# Fitting a minibinder to a bacterial Aha1-like protein

How can a small protein cover a greasy surface bordered by positive charge? This site combines a helix carrying both hydrophobic side chains and arginines with loops that offer polar groups and bare backbone. A partner has to repay the cost of displacing water from all of them.

The target was a bacterial protein containing an Activator of Hsp90 ATPase homologue 1/2-like C-terminal domain. All structures and binding outcomes here were computed, and none came from an assay.

Target sequence: MSEFEIVRDYPQPRARVWRALTDPALVPRWTSTGRGGRPEGFATEVGTKFRFVGKPVPGWDGIVRCEILAADAPGLLSFSWRNQETDPPSTVTYHLTESGTGTRLTYRHTGFRGAGGFVMSRLLHRVRRRMLTEGLPGVLAETDW

Starting 80-residue minibinder: DYDYLLYILDFVFEDDPEAKKFVRKLLSDLENDDFFRKIDFEKSYKQFKETYDDDDDEYNLSMFAFFMFRELFKYFERKR

Computed backbone of the complex, before any changes:
Amino acid sequence: MSEFEIVRDYPQPRARVWRALTDPALVPRWTSTGRGGRPEGFATEVGTKFRFVGKPVPGWDGIVRCEILAADAPGLLSFSWRNQETDPPSTVTYHLTESGTGTRLTYRHTGFRGAGGFVMSRLLHRVRRRMLTEGLPGVLAETDW
Amino acid sequence: DYDYLLYILDFVFEDDPEAKKFVRKLLSDLENDDFFRKIDFEKSYKQFKETYDDDDDEYNLSMFAFFMFRELFKYFERKR
Repeated sequence: MSEFEIVRDYPQPRARVWRALTDPALVPRWTSTGRGGRPEGFATEVGTKFRFVGKPVPGWDGIVRCEILAADAPGLLSFSWRNQETDPPSTVTYHLTESGTGTRLTYRHTGFRGAGGFVMSRLLHRVRRRMLTEGLPGVLAETDW
Repeated sequence: DYDYLLYILDFVFEDDPEAKKFVRKLLSDLENDDFFRKIDFEKSYKQFKETYDDDDDEYNLSMFAFFMFRELFKYFERKR
């Protein structure tokens, strides 16, 4: 199985980073070009089924289907990820640890299967790295929340 | 239309030579597949852009590549 990991340090404390990662009003601001999928039905209780609702494209309704697998705010969130109901799920994990007065985020996406999974993992790695290095820092620095 | 696909791959994986090499090898196995050869990738991308309104061409091509590969791999899993 294929996987990727991104490690980033942010100057903000864990509570602020946690909120940016989990608040439905904030998540779309750092995913994509600020028009990322809006989380619907999100809660941090294990077993909660939620979804990211984005723009539909040919072959996909724009919905990522998720289920909370683990949660321990503000340091751990893990959820399953599938683009179609019939896809085998992959797993996203956020780990937030203190790094000085700031936060170290370890973002891991695991469980990509086969040759298709390898290609998907490399494309998602590229997209997610841009979100975490460009989008999220900008949102964290905003003063309107 | 295989040439348009190669254009997309060269652009999307410009900074990822391992992924680019892997995908090119995988697609060489599909080069003579009758269904694969009939796919009009340029038309498919134009249709994608009509519904996916993002100003960033790098992002648009990456998202198209993502969904295109997912559908192509589903096709080959069903044939096995």

Each variant was made from the best design up to that point, called the parent sequence, and compared with it.

## 1. F67N and F69V

The binder first received F67N and F69V, and the predicted result was weaker binding. Its Phe67 had rested on target Val57 and Trp60, and its Phe69 on target Val119 and Leu123. The variant could not be placed reliably. Removing both rings plausibly cost hydrophobic burial, though neither edit could be blamed alone.

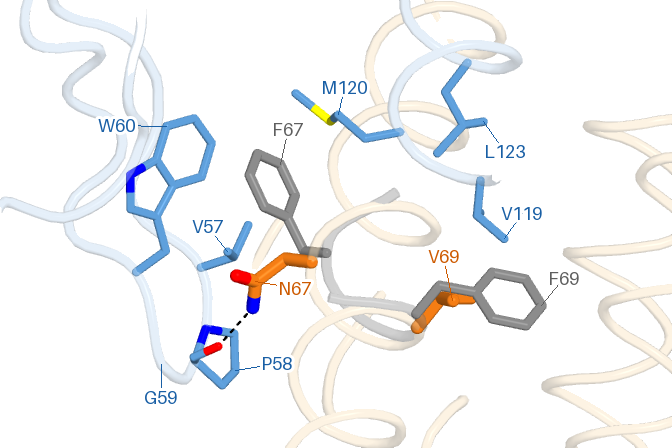
F67N and F69V near target Val57, Trp60, Val119 and Leu123, with old side chains gray, new ones orange and target residues blue. Each close-up shows one of several predicted models, with close polar atoms joined by dashes; the description keeps to bonds found in a majority of the models.

## 2. D55E, E58D and R70N

D55E, E58D and R70N left predicted affinity about the same. Binder Glu55 reached a salt bridge with target Arg35, while Asp58 kept the pairing with target Arg126 and added Arg130. However, Asn70 only grazed target Met120, where Arg70 had lain against both it and Trp60. Gains and losses may have cancelled, and the parent sequence stayed.

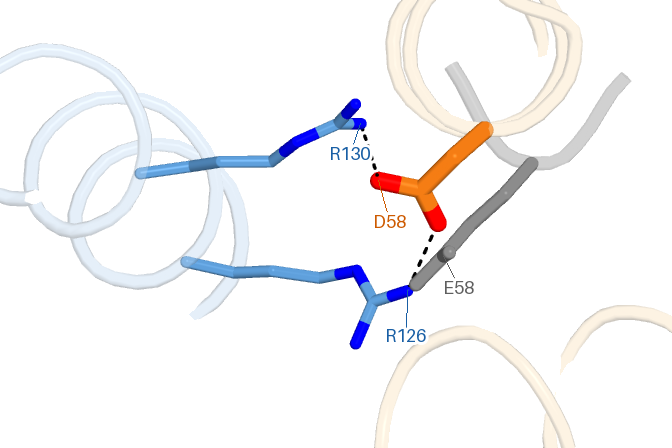
E58D beside target Arg126 and Arg130.

## 3. D54S, E58Q and R70E

The variant with D54S, E58Q and R70E was predicted to have reduced affinity and had no dependable pose. Binder Asp54 had hydrogen-bonded to target Thr33, and Glu58 had paired with target Arg126, a salt bridge that neutral glutamine cannot make. R70E also reversed a charge beside target Trp60 and Met120. Any of these could have hurt.

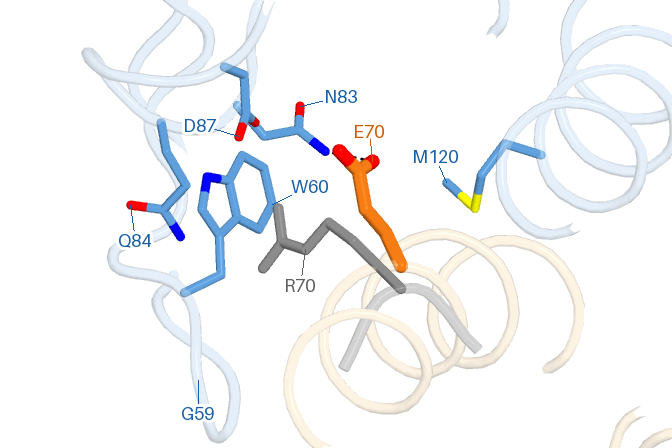
R70E with target Trp60, Asn83, Asp87 and Met120.

## 4. F48Y

F48Y left the binder about as potent as the parent sequence in the predictions, and was not kept. Either ring on the binder's fourth helix sat against target Val57, and the added hydroxyl showed no new bond.

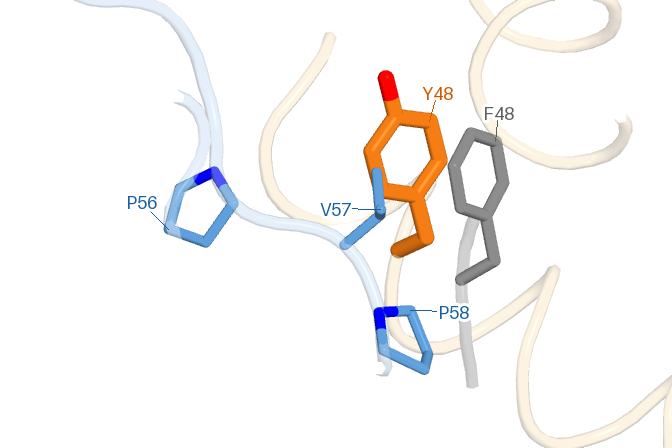
F48Y beside target Pro56, Val57 and Pro58.

## 5. F13G, S62A and F69R

With F13G, S62A and F69R, the interface was predicted to bind far worse, and no convincing complex emerged. Glycine removed the ring that had covered target Arg122 and Leu123, and alanine removed a hydrogen bond to target Arg126. Arginine put a charge where Phe69 had met target Val119 and Leu123. Together, these probably undermined the grip on the target helix.

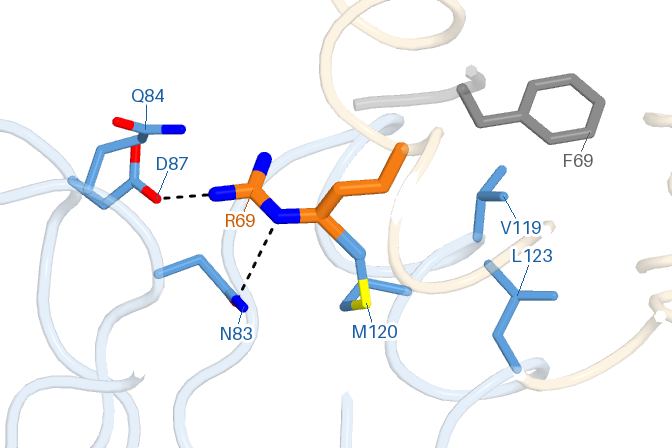
F69R near target Val119, Met120 and Leu123.

## 6. V12W, Y59M and A65F

With V12W, Y59M and A65F in place, the binder was expected to underperform the parent sequence. Its Val12 had made a backbone hydrogen bond to target Arg126, Tyr59 had leaned on target Ser32 and Val127, and Ala65 had brushed target Leu123. Large rings at 12 and 65 may have crowded the interface, but the pose was too uncertain to tell.

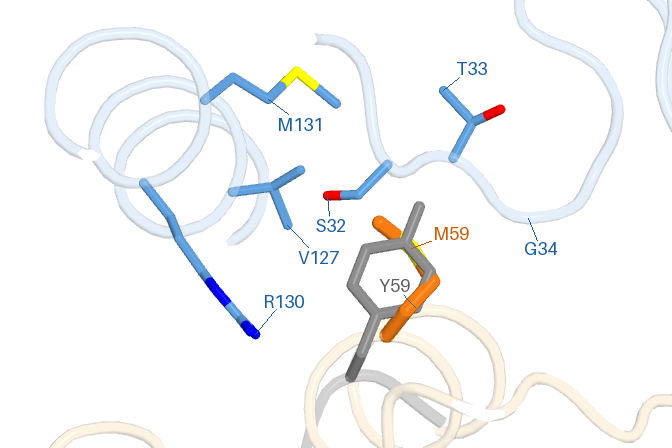
Y59M near target Ser32, Val127 and Arg130.

## 7. F66I

The next edit was F66I, and the predicted consequence was stronger binding. On the binder's fifth helix, Phe66 had contacted target Asn83, Met120 and Leu124, whereas Ile66 settled against target Leu123. Nearby, binder Phe67 left target Trp60 and met Pro58, and binder Lys74 hydrogen-bonded to the backbone of target Gly59.

Because this edit came alone, the credit was its own. The smaller, branched side chain may have let the helix seat better. This variant became the parent sequence.

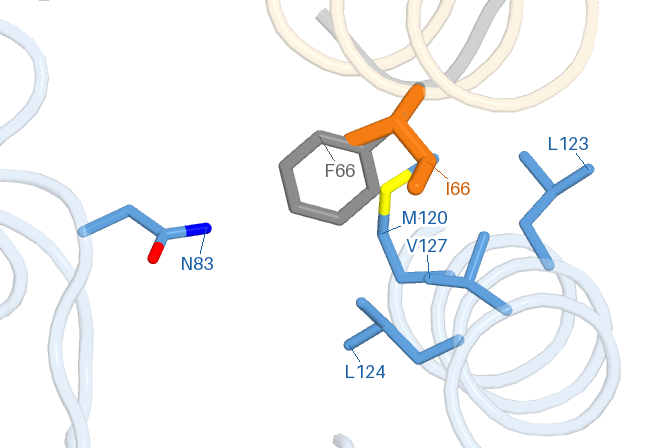
F66I among target Asn83, Met120, Leu123 and Leu124.

## 8. T51I, D55E and F67N

T51I, D55E and F67N boosted predicted affinity and were carried forward. Binder Thr51 had scarcely reached the target, but Ile51 nestled against target Lys55 and Val57, with a backbone hydrogen bond to Lys55. The longer Glu55 hydrogen-bonded to target Ser32 and Thr33, and Asn67 traded ring packing on target Pro58 for a hydrogen bond to its backbone.

These loops seemed to suit a mix of greasy and polar partners. F67N had also appeared in the weaker variant 1, so its effect depended on context or was masked by other edits.

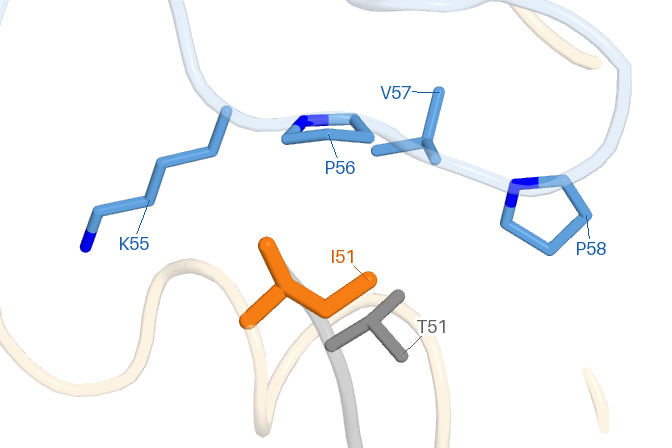
T51I beside target Lys55, Pro56, Val57 and Pro58.

## 9. F11L, D15L and Y59F

The combination of F11L, D15L and Y59F was classed as sharply reducing predicted affinity, with no trustworthy pose. Binder Phe11 had only skimmed target Arg126, but Asp15 had formed a salt bridge with target Arg129 that leucine could not replace. Tyr59, against target Ser32, lost its hydroxyl. Stripping polar groups from this edge was a plausible cause.

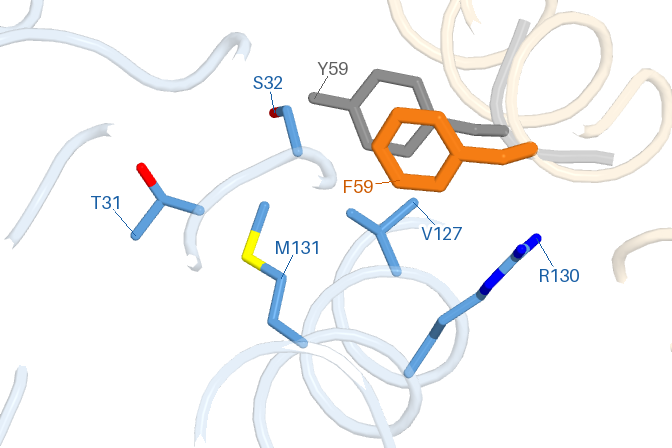
Y59F near target Ser32, Val127 and Arg130.

## 10. F22Y, N67E and K74M

F22Y, N67E and K74M made the binder far less potent in the predictions and left its position unresolved. Tyrosine brought a hydroxyl to the nonpolar patch of target Ala115, Phe118 and Val119. Glutamate lacked the amide donor that Asn67 could offer the backbone of target Pro58. Both were potential mismatches, while binder Lys74 had made only glancing contact.

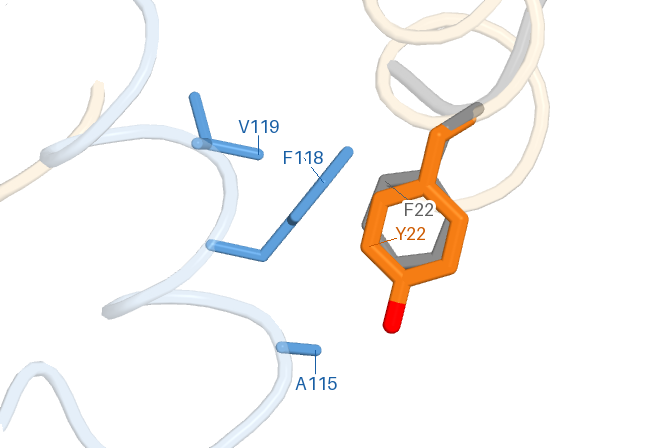
F22Y beside target Ala115, Phe118 and Val119.

## 11. D16E, F22I and D56S

For the D16E, F22I and D56S variant, the modelled interface bound better, and all three edits were kept. Binder Glu16 preserved the salt bridge to target Arg122. Ile22 stayed on target Phe118 and Val119 but released Ala115, and Ser56 gave up a salt bridge to target Arg130.

Those changes alone did not explain the gain. A subtle reseating may have helped, since binder Phe13 now reached target Val119 and binder Tyr52 engaged target Lys55, although Asn67 lost its hydrogen bond.

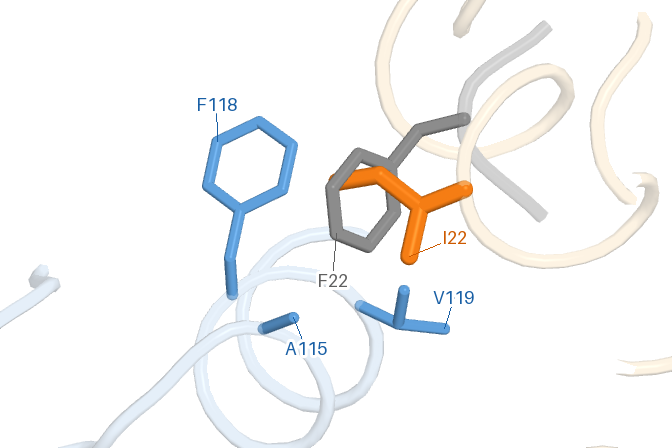
F22I beside target Ala115, Phe118 and Val119.

## 12. F11D, V12Q and E18V

With F11D, V12Q and E18V, the binder fell short of the parent sequence in predicted binding. Its Gln12 added a hydrogen bond to target Arg126, Val18 stayed on target Phe118, and Asp11 found no lasting partner. Farther away, binder Tyr52 lost its hydrogen bond to target Lys55, and Asp54 let go of target Thr33. The local gain may have been outweighed by looser loop contacts.

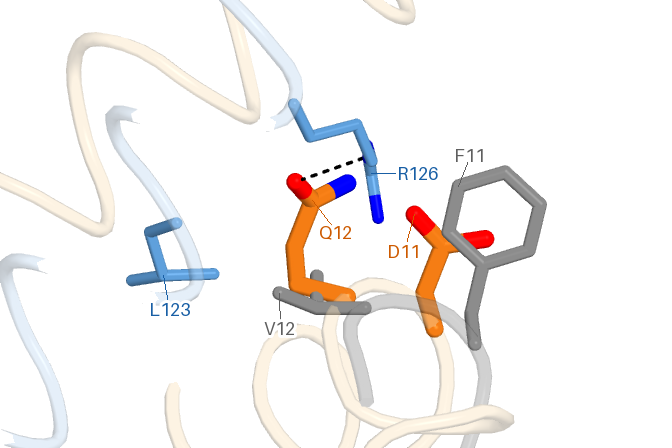
V12Q and F11D near target Leu123 and Arg126.

## 13. E16Q, D53E and F73T

The binder was then changed by E16Q, D53E and F73T, and predicted binding fell steeply, leaving no credible pose. Glutamine removed the charge paired with target Arg122, and threonine replaced a ring that had covered target Gly116 and Val119. Binder Asp53 had hardly met target Arg35, so the other edits were likelier causes.

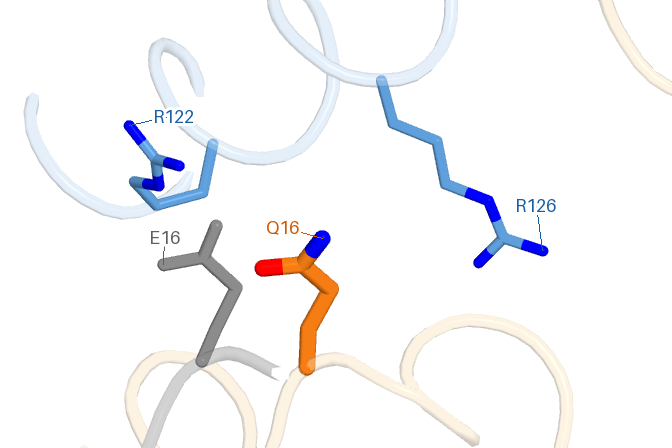
E16Q near target Arg122 and Arg126.

## 14. A19G, E58R and A65T

A19G, E58R and A65T severely compromised predicted affinity, and the binder could not be docked with confidence. E58R turned the salt-bridge partner of target Arg126 into a like charge, probably causing repulsion. Glycine also removed the methyl group resting on target Arg122 and may have loosened the binder's second helix. Threonine added bulk near target Leu123.

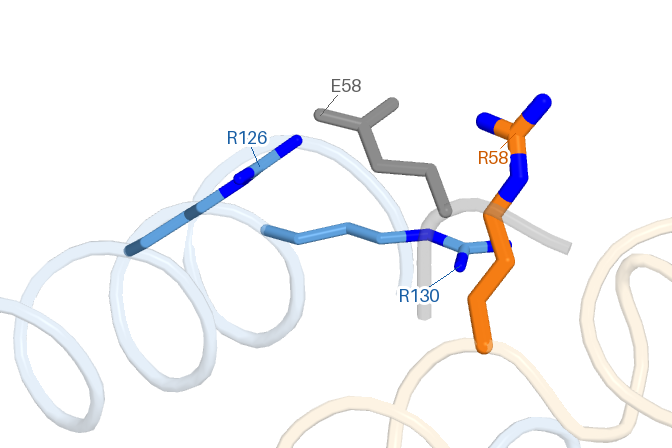
E58R, laid onto the parent sequence's pose, beside target Arg126 and Arg130.

## 15. F48Y and E58D

Paired together, F48Y and E58D were predicted to enhance affinity and entered the parent sequence. Binder Tyr48 stayed on target Val57, while Asp58 bridged target Arg126 and Arg130, where Glu58 had held only Arg126. Binder Asp53 also paired with target Arg35, though Val12 lost its backbone hydrogen bond.

Both edits had appeared earlier in neutral variants. Asp58 may have mattered more now that D56S had removed an acidic partner of target Arg130, but that idea was not tested separately.

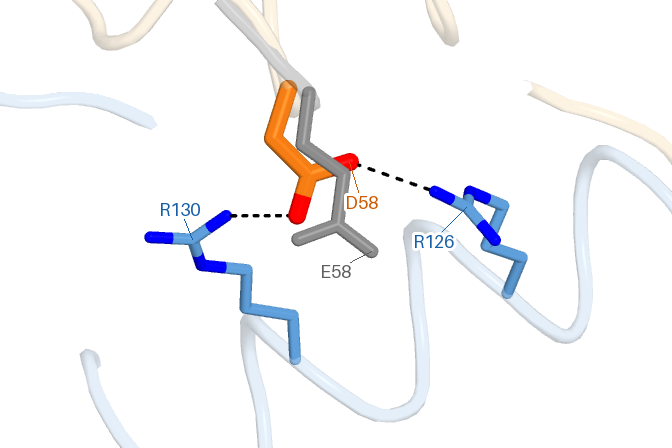
E58D with target Arg126 and Arg130.

## 16. V23A, S44I and N60V

V23A, S44I and N60V rendered the binder more potent in the predictions and were retained. Its Ala23 largely withdrew from target Val119, and position 60 had no steady contact before or after. Ile44, unlike the serine, reached target Pro58. Binder Gln47 and Tyr48 joined it, with Tyr48 also hydrogen-bonding to that proline's backbone. Enclosing the nonpolar ring plausibly outweighed the polar contacts lost at binder positions 52 to 54.

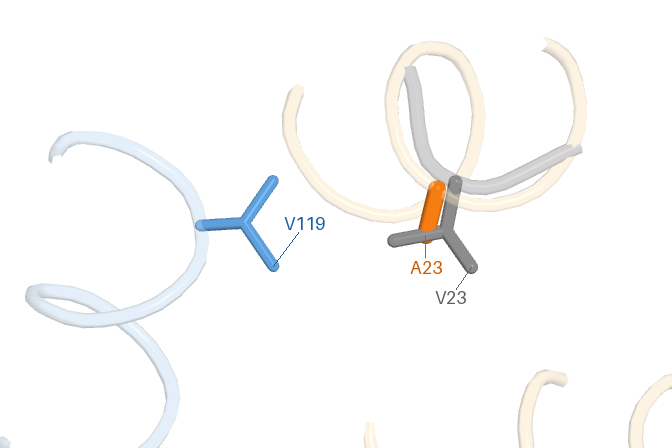
V23A beside target Val119.

## 17. D34E and R70S

With D34E and R70S, the modelled interface bound about as well as before, and the parent sequence stood. Binder position 34 remained out of contact. Ser70 gave up the arginine's hydrogen bond to the backbone of target Gly59 and its packing on Asn83, and binder Glu71 and Lys74 released target Gln84. Binder Asp54 regained a hydrogen bond to target Thr33. As in variant 2, a small polar residue at 70 seemed tolerable.

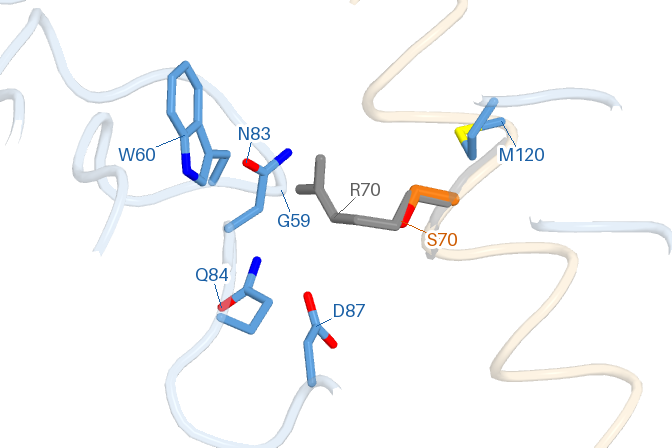
R70S with target Gly59, Asn83, Gln84 and Met120.

## What this target wants from a binder

Variant 16 was the best overall, with a confidently modelled interface and far better predicted binding than the start. It carried D16E, F22I, V23A, S44I, F48Y, T51I, D55E, D56S, E58D, N60V, F66I and F67N.

Final sequence: DYDYLLYILDFVFEDEPEAKKIARKLLSDLENDDFFRKIDFEKIYKQYKEIYDDESDDYVLSMFAINMFRELFKYFERKR

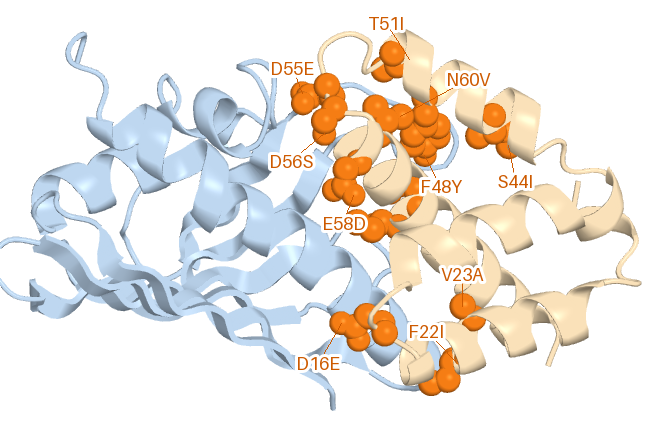
The final complex, with the target pale blue, the binder pale orange and side chains that differ from the start as orange spheres.

The predictions favored hydrophobic cover for target Phe118, Val119, Leu123 and Leu124, supplied by binder Phe13, Ala19, Ile22, Ile66 and Phe73. Bigger was not always better: isoleucine over phenylalanine at 66 was the only gain traced to a single edit.

They also favored acids facing the target's arginines, with binder Glu16 at Arg122 and Asp58 at Arg126 and Arg130. The target loop from Lys55 to Trp60 suited packing combined with backbone hydrogen bonds, provided by binder Ile44, Tyr48 and Ile51.

The changes to avoid, inferred from grouped edits, were removing or reversing the binder's negative charge at 15, 16 or 58, placing glycine at 13 or 19, and introducing polar groups at 22, 69 or 73 beside the target's hydrophobic helix face.